# Substitution analysis of a minibinder against leucine-rich repeat-containing protein 51

Target, leucine-rich repeat-containing protein 51 from Otophysi: MFGSSVDFSFKEINTISDVLSDVPNSSAHPPKRDSKKKFISMSFRLNNNSIKDLTGLMDTLSALFSEPTRLAWLDLSFNEIKHIDSVLTQLKELRLLYLHGNNIQELSEVDKLAVLPSLHTITLHGNPIVSERDYRAHLIAMLPHVKMIDFSAVTKQERELTSVWQKSKNTHKSTGYSKSD

Starting minibinder, 92 residues: SNDARLDVFILAITEEQYEKLKEKFEDLGFIVVKVIGANGTYYVVAFYLPDLDEDELEELMEKVIKIAKEIGVDSVTFQIEDEDGIKLKKVN

In silico complex, binder last:
Amino acid sequence: MFGSSVDFSFKEINTISDVLSDVPNSSAHPPKRDSKKKFISMSFRLNNNSIKDLTGLMDTLSALFSEPTRLAWLDLSFNEIKHIDSVLTQLKELRLLYLHGNNIQELSEVDKLAVLPSLHTITLHGNPIVSERDYRAHLIAMLPHVKMIDFSAVTKQERELTSVWQKSKNTHKSTGYSKSD
Amino acid sequence: SNDARLDVFILAITEEQYEKLKEKFEDLGFIVVKVIGANGTYYVVAFYLPDLDEDELEELMEKVIKIAKEIGVDSVTFQIEDEDGIKLKKVN
């Protein structure tokens, strides 16, 4: 459990730092604040805005959150994000990353998240990336610890098939130009 | 009481299912957002912005399940956010 979220959903935000001049959405249980008025929370909701990139994310987290590197849930769904910025790798305790309904296109964008040790759930449905060949197999291969992709649990059978697929792809790659390999 | 917010995720449905679902969910007060996935299937997220007490939450979830069954949707995932964080509950 991550406690109450700091919720800036549906606020017509264009850049992440725009939250610093606004207040979070009301709730029955607003997150508590520390003595410096930073939120004591591990959850940040930015869904349904017009955010194009992650410029300013860490500075904004540092200004808003008592313990910014302990963020466990980041909801960036339904924005206009094109790239999974490597800045996300600074969030070592991140468990849930929602990116569904954005503009992320290339499979290689996911590769940047491979170093996140605690990532359990990622969503990317409703991005152009899902139309790429071998989309789900690529995510499973690159994110060996993730348990849920697009709200569909990764099965043991899928991991076994992906391992075979990855070995086949690597063998094809090494023999593509030269028989000396 | 530990009031909650409810989001509803429905994956991989047809356009016809989406149109029926959108109408009924909007009548309940949801904001319904669609995403078109690979192969032309629809993914739906429905947001219920008002806070719900425990009884209201259970009642709304039951209405959603009933609608999903009537339309022929295979499963529904609820995201419930309260003071303690989020919980996901899948119902087939």
């Amino acid at each position: 459990m991550f406690g109450s979220s700091v919720d800036f959903s549906f606020k017509e935000i264009n850049t992440i730092s725009d939250v610093l001049s606004d207040v979070p959405n009301s709730s029955a249980h607003p997150p508590k604040r520390d003595s410096k008025k930073k939120f004591i929370s591990m959850s940040f909701r930015l869904n349904n805005n017009s955010i194009k990139d992650l410029t300013g994310l860490m500075d904004t987290l540092s200004a808003l959150f008592s313990e910014p590197t302990r963020l466990a849930w980041l909801d960036l769904s339904f924005n206009e994000i094109k790239h999974i910025d490597s800045v996300l790798t600074q969030l070592k305790e991140l468990r849930l990353l929602y990116l569904h309904g954005n503009n992320i296109q290339e499979l290689s964008e996911v590769d940047k998240l491979a170093v996140l040790p605690s990532l359990h759930t990622i969503t990317l449905h409703g991005n152009p990336i899902v139309s790429e060949r071998d989309y789900r197999a690529h995510l499973i291969a690159m994110l060996p610890h993730v348990k849920m992709i697009d709200f569909s649990a990764v099965t043991k059978q899928e991991r076994e098939l992906t391992s075979v697929w990855q070995k086949s792809k690597n063998t094809h790659k090494s023999t593509g130009y030269s028989k000396s390999d | 009481s530990n009031d909650a917010r409810l989001d509803v995720f429905i994956l991989a449905i047809t356009e016809e299912q989406y149109e029926k679902l959108k109408e009924k969910f909007e009548d309940l007060g949801f904001i319904v957002v669609k995403v078109i996935g690979a192969n032309g299937t629809y993914y739906v997220v429905a947001f219920y912005l008002p806070d719900l007490d425990e009884d209201e939450l259970e009642e709304l979830m039951e209405k959603v399940i009933k609608i999903a069954k009537e339309i022929g949707v295979d499963s529904v995932t609820f995201q419930i956010e309260d003071e303690d964080g989020i919980k996901l509950k899948k119902v087939n």

The site combines an aromatic surface (target F10, W73, F78, Y98 and F151) with a more polar region around target S5, D7, R45 and H29. The binder lays its β-strands across this site, while its loops meet the target's N-terminus and the loop bearing A28 and H29. All structures and outcomes here are computed predictions, and none comes from an assay. Each mutant is made from and compared with the working design, the best sequence so far, which is initially the starting minibinder. Substitutions always refer to the binder.

Mutant 1. Q79Y is predicted to be severely damaging. In the working design, Q79 on strand 4 lies against target W73 and hydrogen-bonds to target Y98. The mutant cannot be placed reliably on the target, so its contacts are unknown. A rigid ring may be too bulky to stand in for the amide between these aromatic residues.

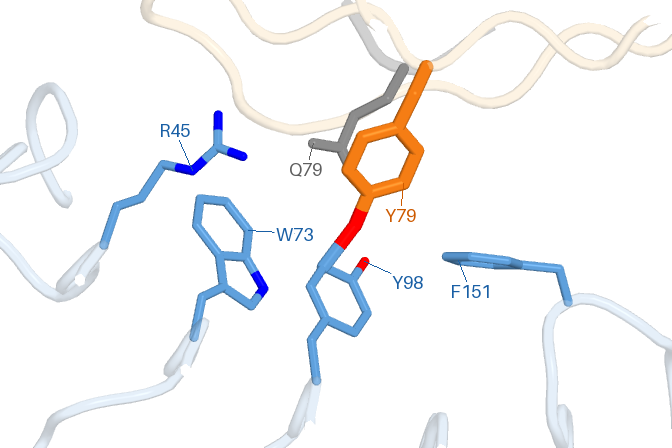
Q79Y with target R45, W73, Y98 and F151, showing the old side chain in gray, the new one in orange and target residues in blue. In every panel, a dashed line is a polar contact in that particular model; the text counts only contacts that most of the models share.

Mutant 2. With E81A, the modelled interface deteriorates. E81, also on strand 4, forms a salt bridge with target R45, hydrogen-bonds to both the backbone and side chain of target S5, and rests against target W73. A methyl group can supply none of those polar bonds, which plausibly explains why no dependable binding mode emerges.

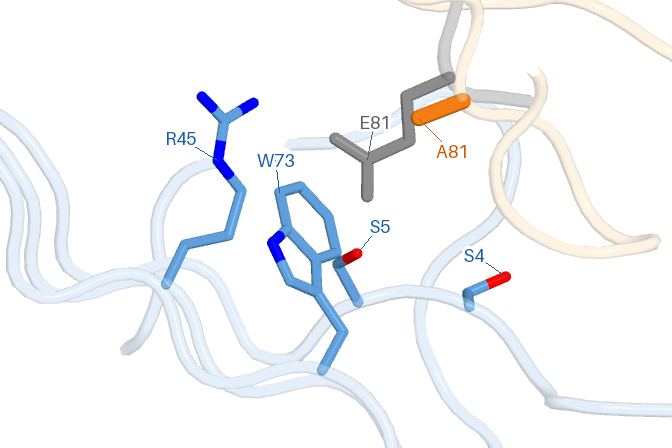
E81A with target S4, S5, R45 and W73.

Mutant 3. The combination of R5H and I86S ranks far worse. R5 on strand 1 normally pairs with target D7, and I86 on strand 5 contacts target F2 and W73. The mutant's placement is uncertain. It probably gives up both a charge pair and a hydrophobic contact, but the two effects cannot be separated.

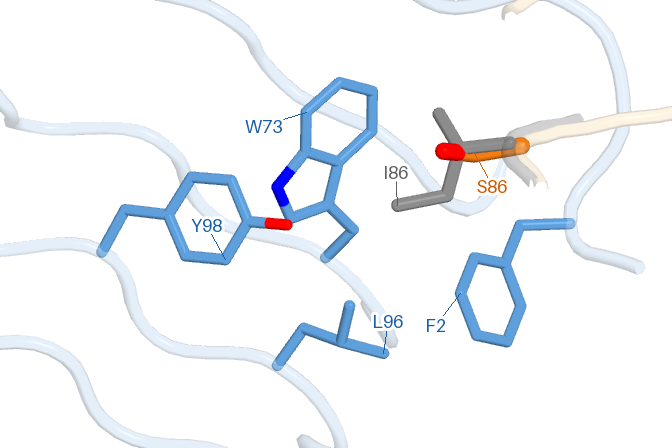
I86S, with the mutant overlaid on the working design's pose, beside target F2, W73, L96 and Y98.

Mutant 4. E83N is predicted to diminish binding. The shorter, neutral side chain in this loop still touches target H29, but the hydrogen bond to H29 and the backbone bond to target S4 disappear. Neighboring binder D84 also loses its backbone bond to target G3, suggesting that the loop's hold on the target's N-terminus loosens.

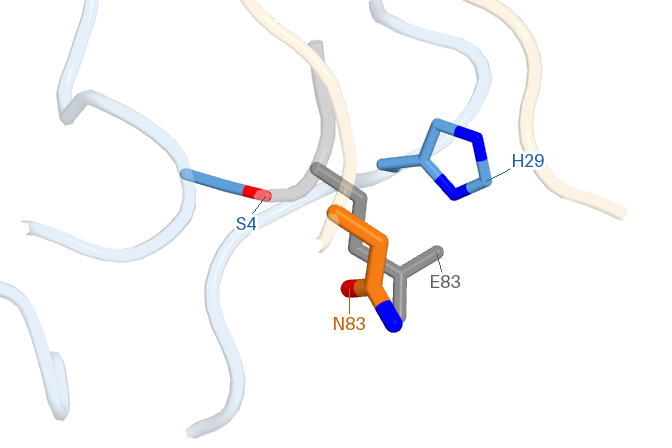
E83N beside target S4 and H29.

Mutant 5. V45M ranks worse than the working design. On strand 3, methionine keeps valine's contact with target F78 and extends to target H100. Elsewhere, binder E83 loses its backbone hydrogen bond to target S4. The longer side chain may shift the binder enough to outweigh the added contact.

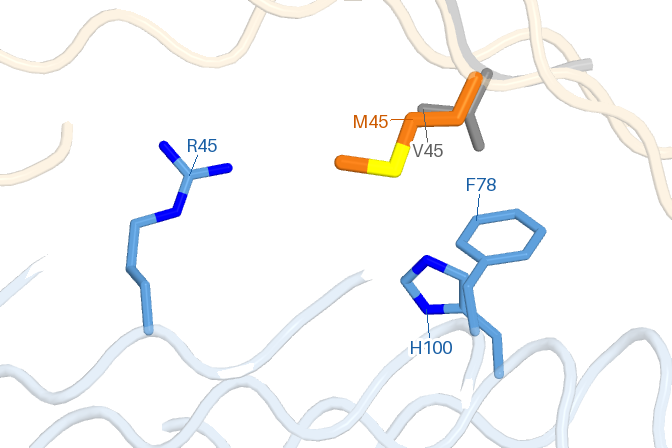
V45M with target R45, F78 and H100.

Mutant 6. E81L is predicted to diminish binding sharply. No reliable arrangement of the complex is obtained. Leucine retains much of glutamate's bulk but, like alanine, cannot bond through its side chain to target S5 or R45. Together, the two substitutions suggest that this position depends on the carboxylate's polar chemistry.

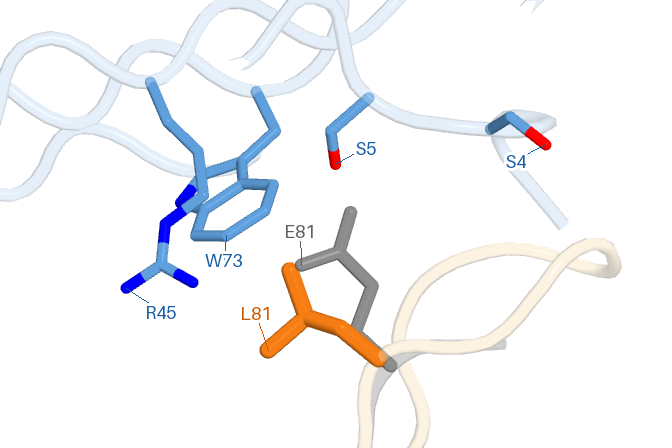
E81L beside target S4, S5, R45 and W73.

Mutant 7. The modelled interface deteriorates greatly with R5V. Binder R5 sits near the like-charged target R45, but it also forms the salt bridge to target D7. Valine removes both the possible repulsion and the attraction. The attraction appears to matter more, although the mutant's position is too uncertain to confirm this.

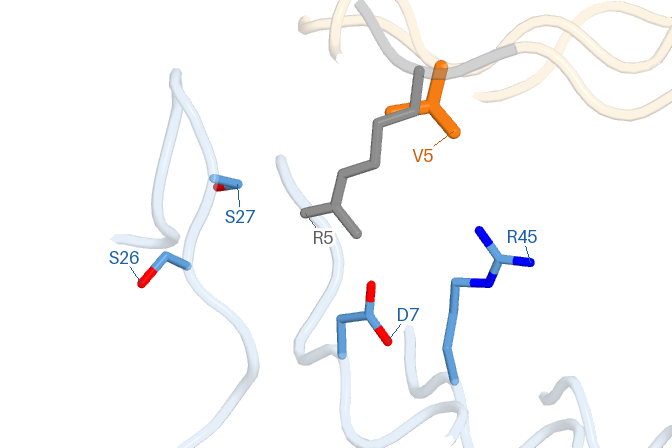
R5V with target D7, S26, S27 and R45.

Mutant 8. A38W and F47N together are predicted to be damaging. A38 on strand 2 has no stable target contact, and tryptophan only grazes target S131. On strand 3, N47 keeps phenylalanine's contact with target F10 but loses target F78. Binder V35 also leaves target G126, and binder E83 and D84 lose their backbone bonds to target S4 and G3. Reduced aromatic packing is a plausible cause, though neither substitution is tested alone.

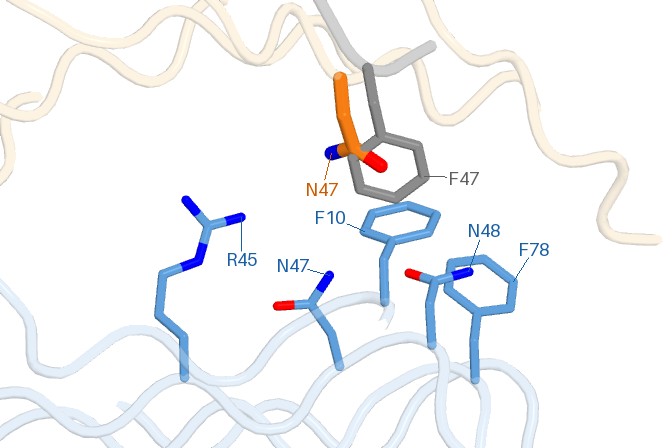
F47N among target F10, R45, N47, N48 and F78.

Mutant 9. L88Y ranks far worse, so the starting sequence remains the working design. L88 on strand 5 makes only glancing contact with target Y98 and F151, and the mutant has no trustworthy placement. Tyrosine may not fit here, but such light contacts do not explain so large an effect.

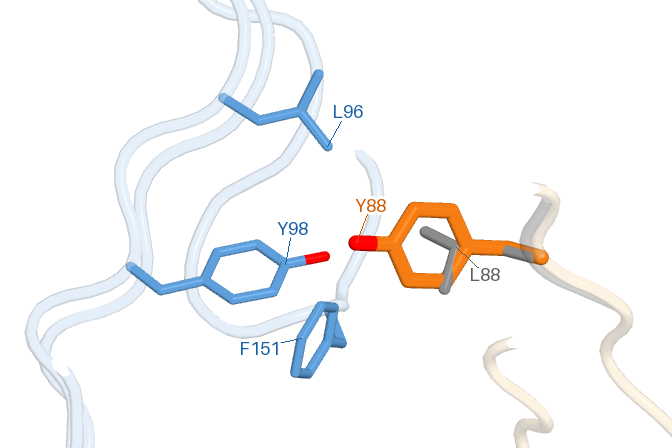
L88Y, with the mutant overlaid on the working design's pose, beside target L96, Y98 and F151.

Mutant 10. E83R is predicted to be advantageous and joins the working design. Arginine lies against target H29 without glutamate's hydrogen bonds to H29 and S4. Binder V35 moves from target G126 to H125, and binder S1 loses its backbone bond to H29. Asparagine at position 83 keeps the same single contact yet ranks worse, so the local contacts do not explain the gain. Arginine's length or charge may contribute.

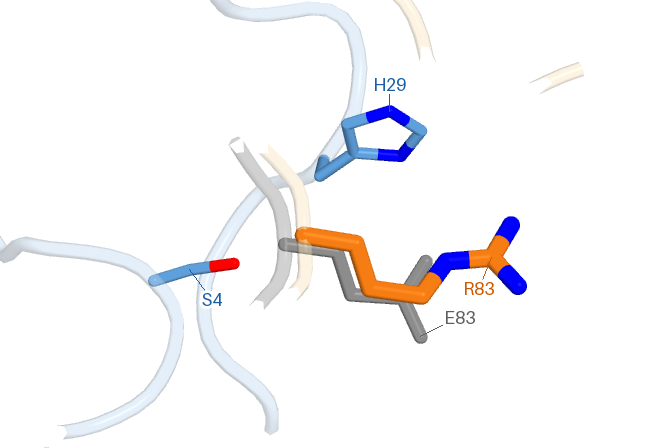
E83R beside target S4 and H29.

Mutant 11. V33R is predicted to boost binding strongly and is carried forward alongside E83R. On strand 2, arginine preserves valine's contact with target F78 and adds a hydrogen bond to target N48. Binder I31 now meets target F10, and binder I36 forms a backbone-to-backbone bond with target G126. Arginine probably suits this spot because its long chain can cover the ring while its tip reaches a polar partner.

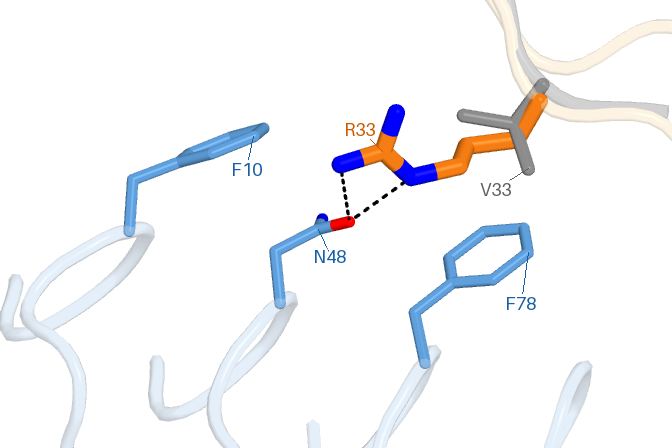
V33R with target F10, N48 and F78.

Mutant 12. With Q79I, the modelled interface deteriorates markedly. Isoleucine contacts target F151, giving up glutamine's packing against target W73 and its hydrogen bond to target Y98. Binder D3 detaches from target A28 and H29, binder L11 leaves F151, and binder R5 approaches the like-charged target R45. These scattered changes suggest that Q79 helps align the whole binder.

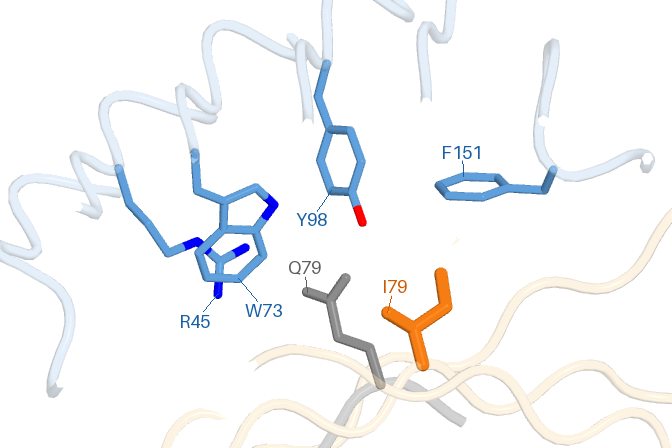
Q79I among target R45, W73, Y98 and F151.

Mutant 13. D3Y is predicted to be tolerated, ranking about the same, and is not retained. This loop residue keeps its contact with target A28 and its backbone hydrogen bond to target H29, while tyrosine adds packing against H29. A bond made through the backbone needs no particular side chain, which may account for the tolerance.

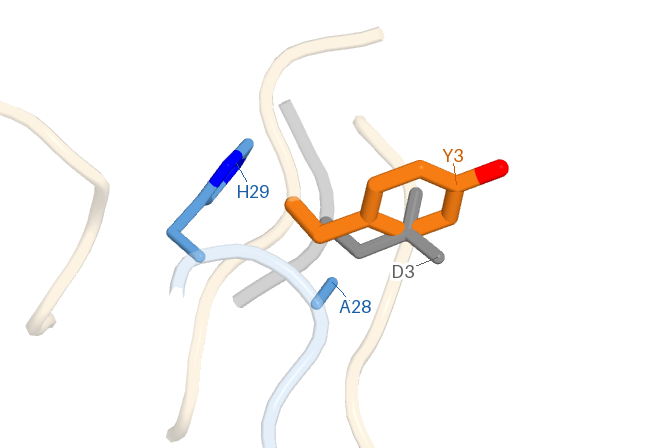
D3Y beside target A28 and H29.

Mutant 14. Combining D3Q with R5E is predicted to be highly damaging. Q3 keeps the backbone bond to target H29 but loses target A28. E5 forfeits the salt bridge to target D7 and merely brushes target S27. Binder R33 and F47 both lose target N48, and the bond from binder I36 to target G126 breaks. Reversing the charge near target D7 is the likelier cause, given R5V, but D3Q may contribute.

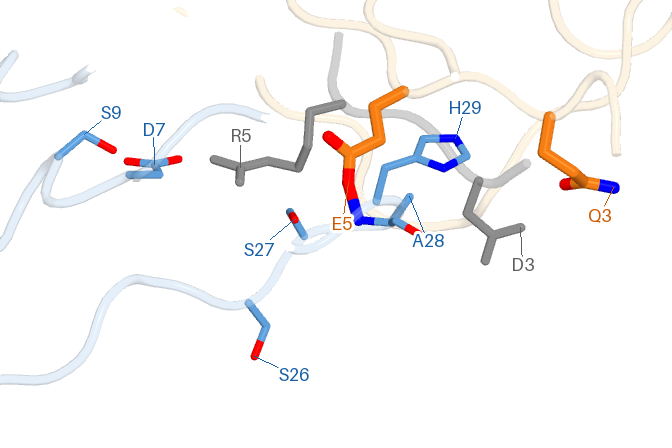
R5E and D3Q with target D7, S9, S26, S27, A28 and H29.

Mutant 15. V35N together with R83Q ranks far worse. On strand 2, N35 still touches target F78 but exchanges target H125 for G126, while Q83 stays against target H29. The hydrogen bonds from binder R33 to target N48 and binder I36 to target G126 are lost, and new contacts by binder L11, D84 and L88 do not compensate. Either an amide on the aromatic surface or removal of the arginine could be responsible.

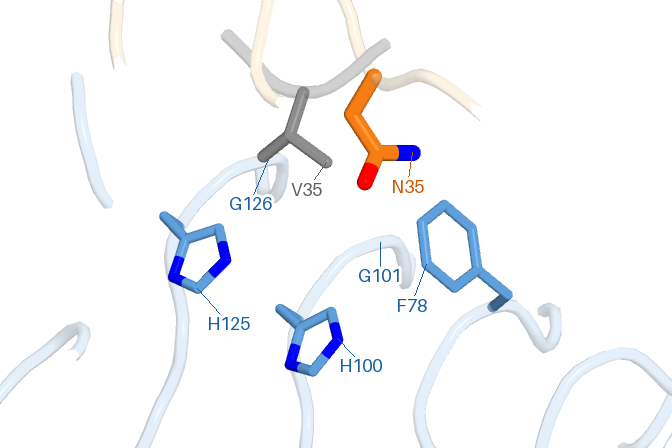
V35N among target F78, H100, G101, H125 and G126.

Mutant 16. V45M, now in the presence of R33 and R83, ranks about level with the working design, which keeps valine. Methionine reaches target H100 and F151 as well as F78, while binder F47 loses target N48. The same substitution ranks worse in mutant 5, so its effect appears to depend on the surrounding sequence. In neither setting does the added packing bring a predicted benefit.

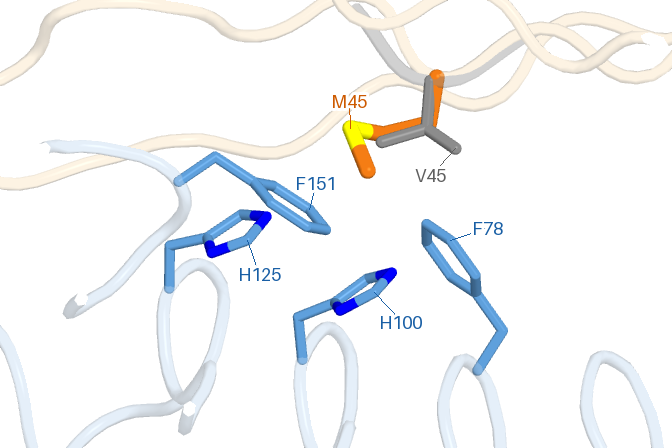
V45M with target F78, H100, H125 and F151.

Mutant 17. Q79F and D84F are jointly predicted to diminish binding greatly. F79 loses target W73 and only skims target Y98, with no hydrogen bond. In the loop, F84 contacts target M1 but lacks aspartate's backbone bond to target G3. Binder L11 and I36 also lose target F151 and G126, respectively. The outcome agrees with the other replacements of Q79, although the share due to D84F is unknown.

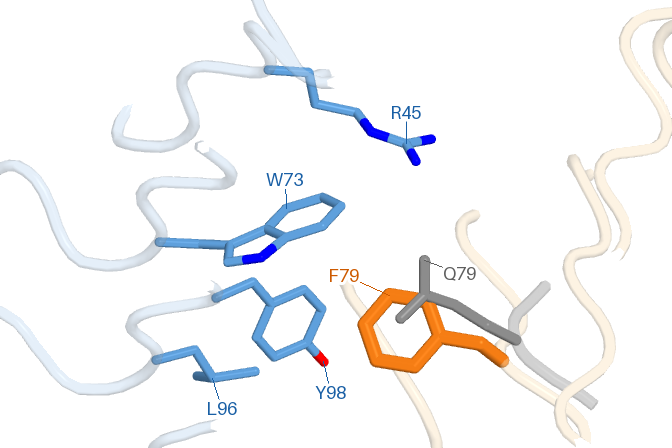
Q79F beside target R45, W73, L96 and Y98.

Mutant 18. With V35L and Y43G, the modelled interface improves, and both are kept. L35 retains target F78 and H125 and adds H100 and G126, whereas G43 on strand 3 gives up tyrosine's contact with H125. Binder L11 shifts from target F151 to H125, binder I86 gains target L96, and binder I36 loses its backbone bond to G126. Removing the ring may make room for leucine to fill this patch, but neither substitution can be credited alone.

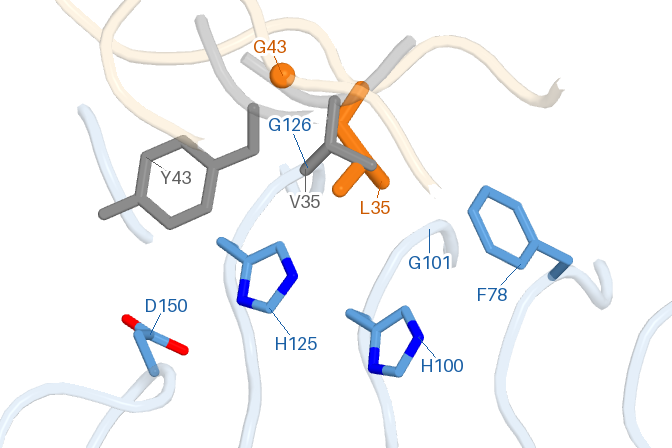
V35L and Y43G with target F78, H100, G101, H125, G126 and D150.

The best design carries V33R, V35L, Y43G and E83R. It ranks far better than the starting minibinder, and its interface is predicted with confidence.

Final sequence: SNDARLDVFILAITEEQYEKLKEKFEDLGFIVRKLIGANGTYGVVAFYLPDLDEDELEELMEKVIKIAKEIGVDSVTFQIEDRDGIKLKKVN

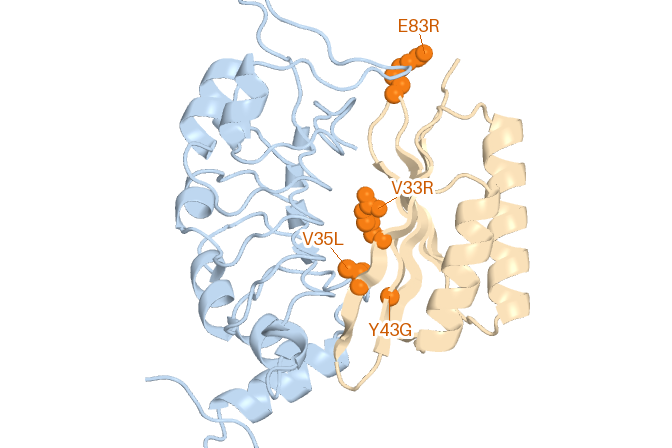
The final complex, with the target in pale blue, the binder in pale orange and side chains that differ from the start as orange spheres.

Against this target, the predictions favor specific polar anchors beside a broad hydrophobic contact. The binder's anchors are glutamate at 81 for target S5 and R45, glutamine at 79 for target W73 and Y98, and arginine at 5 for target D7. Binder D7 also pairs with target R45, although no mutant tests it.

Around target F78 and F10, the favored binder surface comprises leucine at 35 (tested only with glycine at 43), valine at 45 and phenylalanine at 47. Arginine at 33 combines packing with a hydrogen bond to target N48 and gives the largest predicted gain. Arginine is also preferred at binder position 83, against target H29, while I86 and L88 supply aliphatic packing. Position 3 accepts either aspartate or tyrosine.

The predictions argue against nonpolar residues at binder position 81, aromatic or branched hydrophobic residues at 79, loss of the positive charge at 5 and tyrosine at 88. Small polar residues at 35, 47 and 86 also fare poorly, though only paired substitutions support this. Extra contact alone is not reliably favored, particularly when it costs a polar anchor.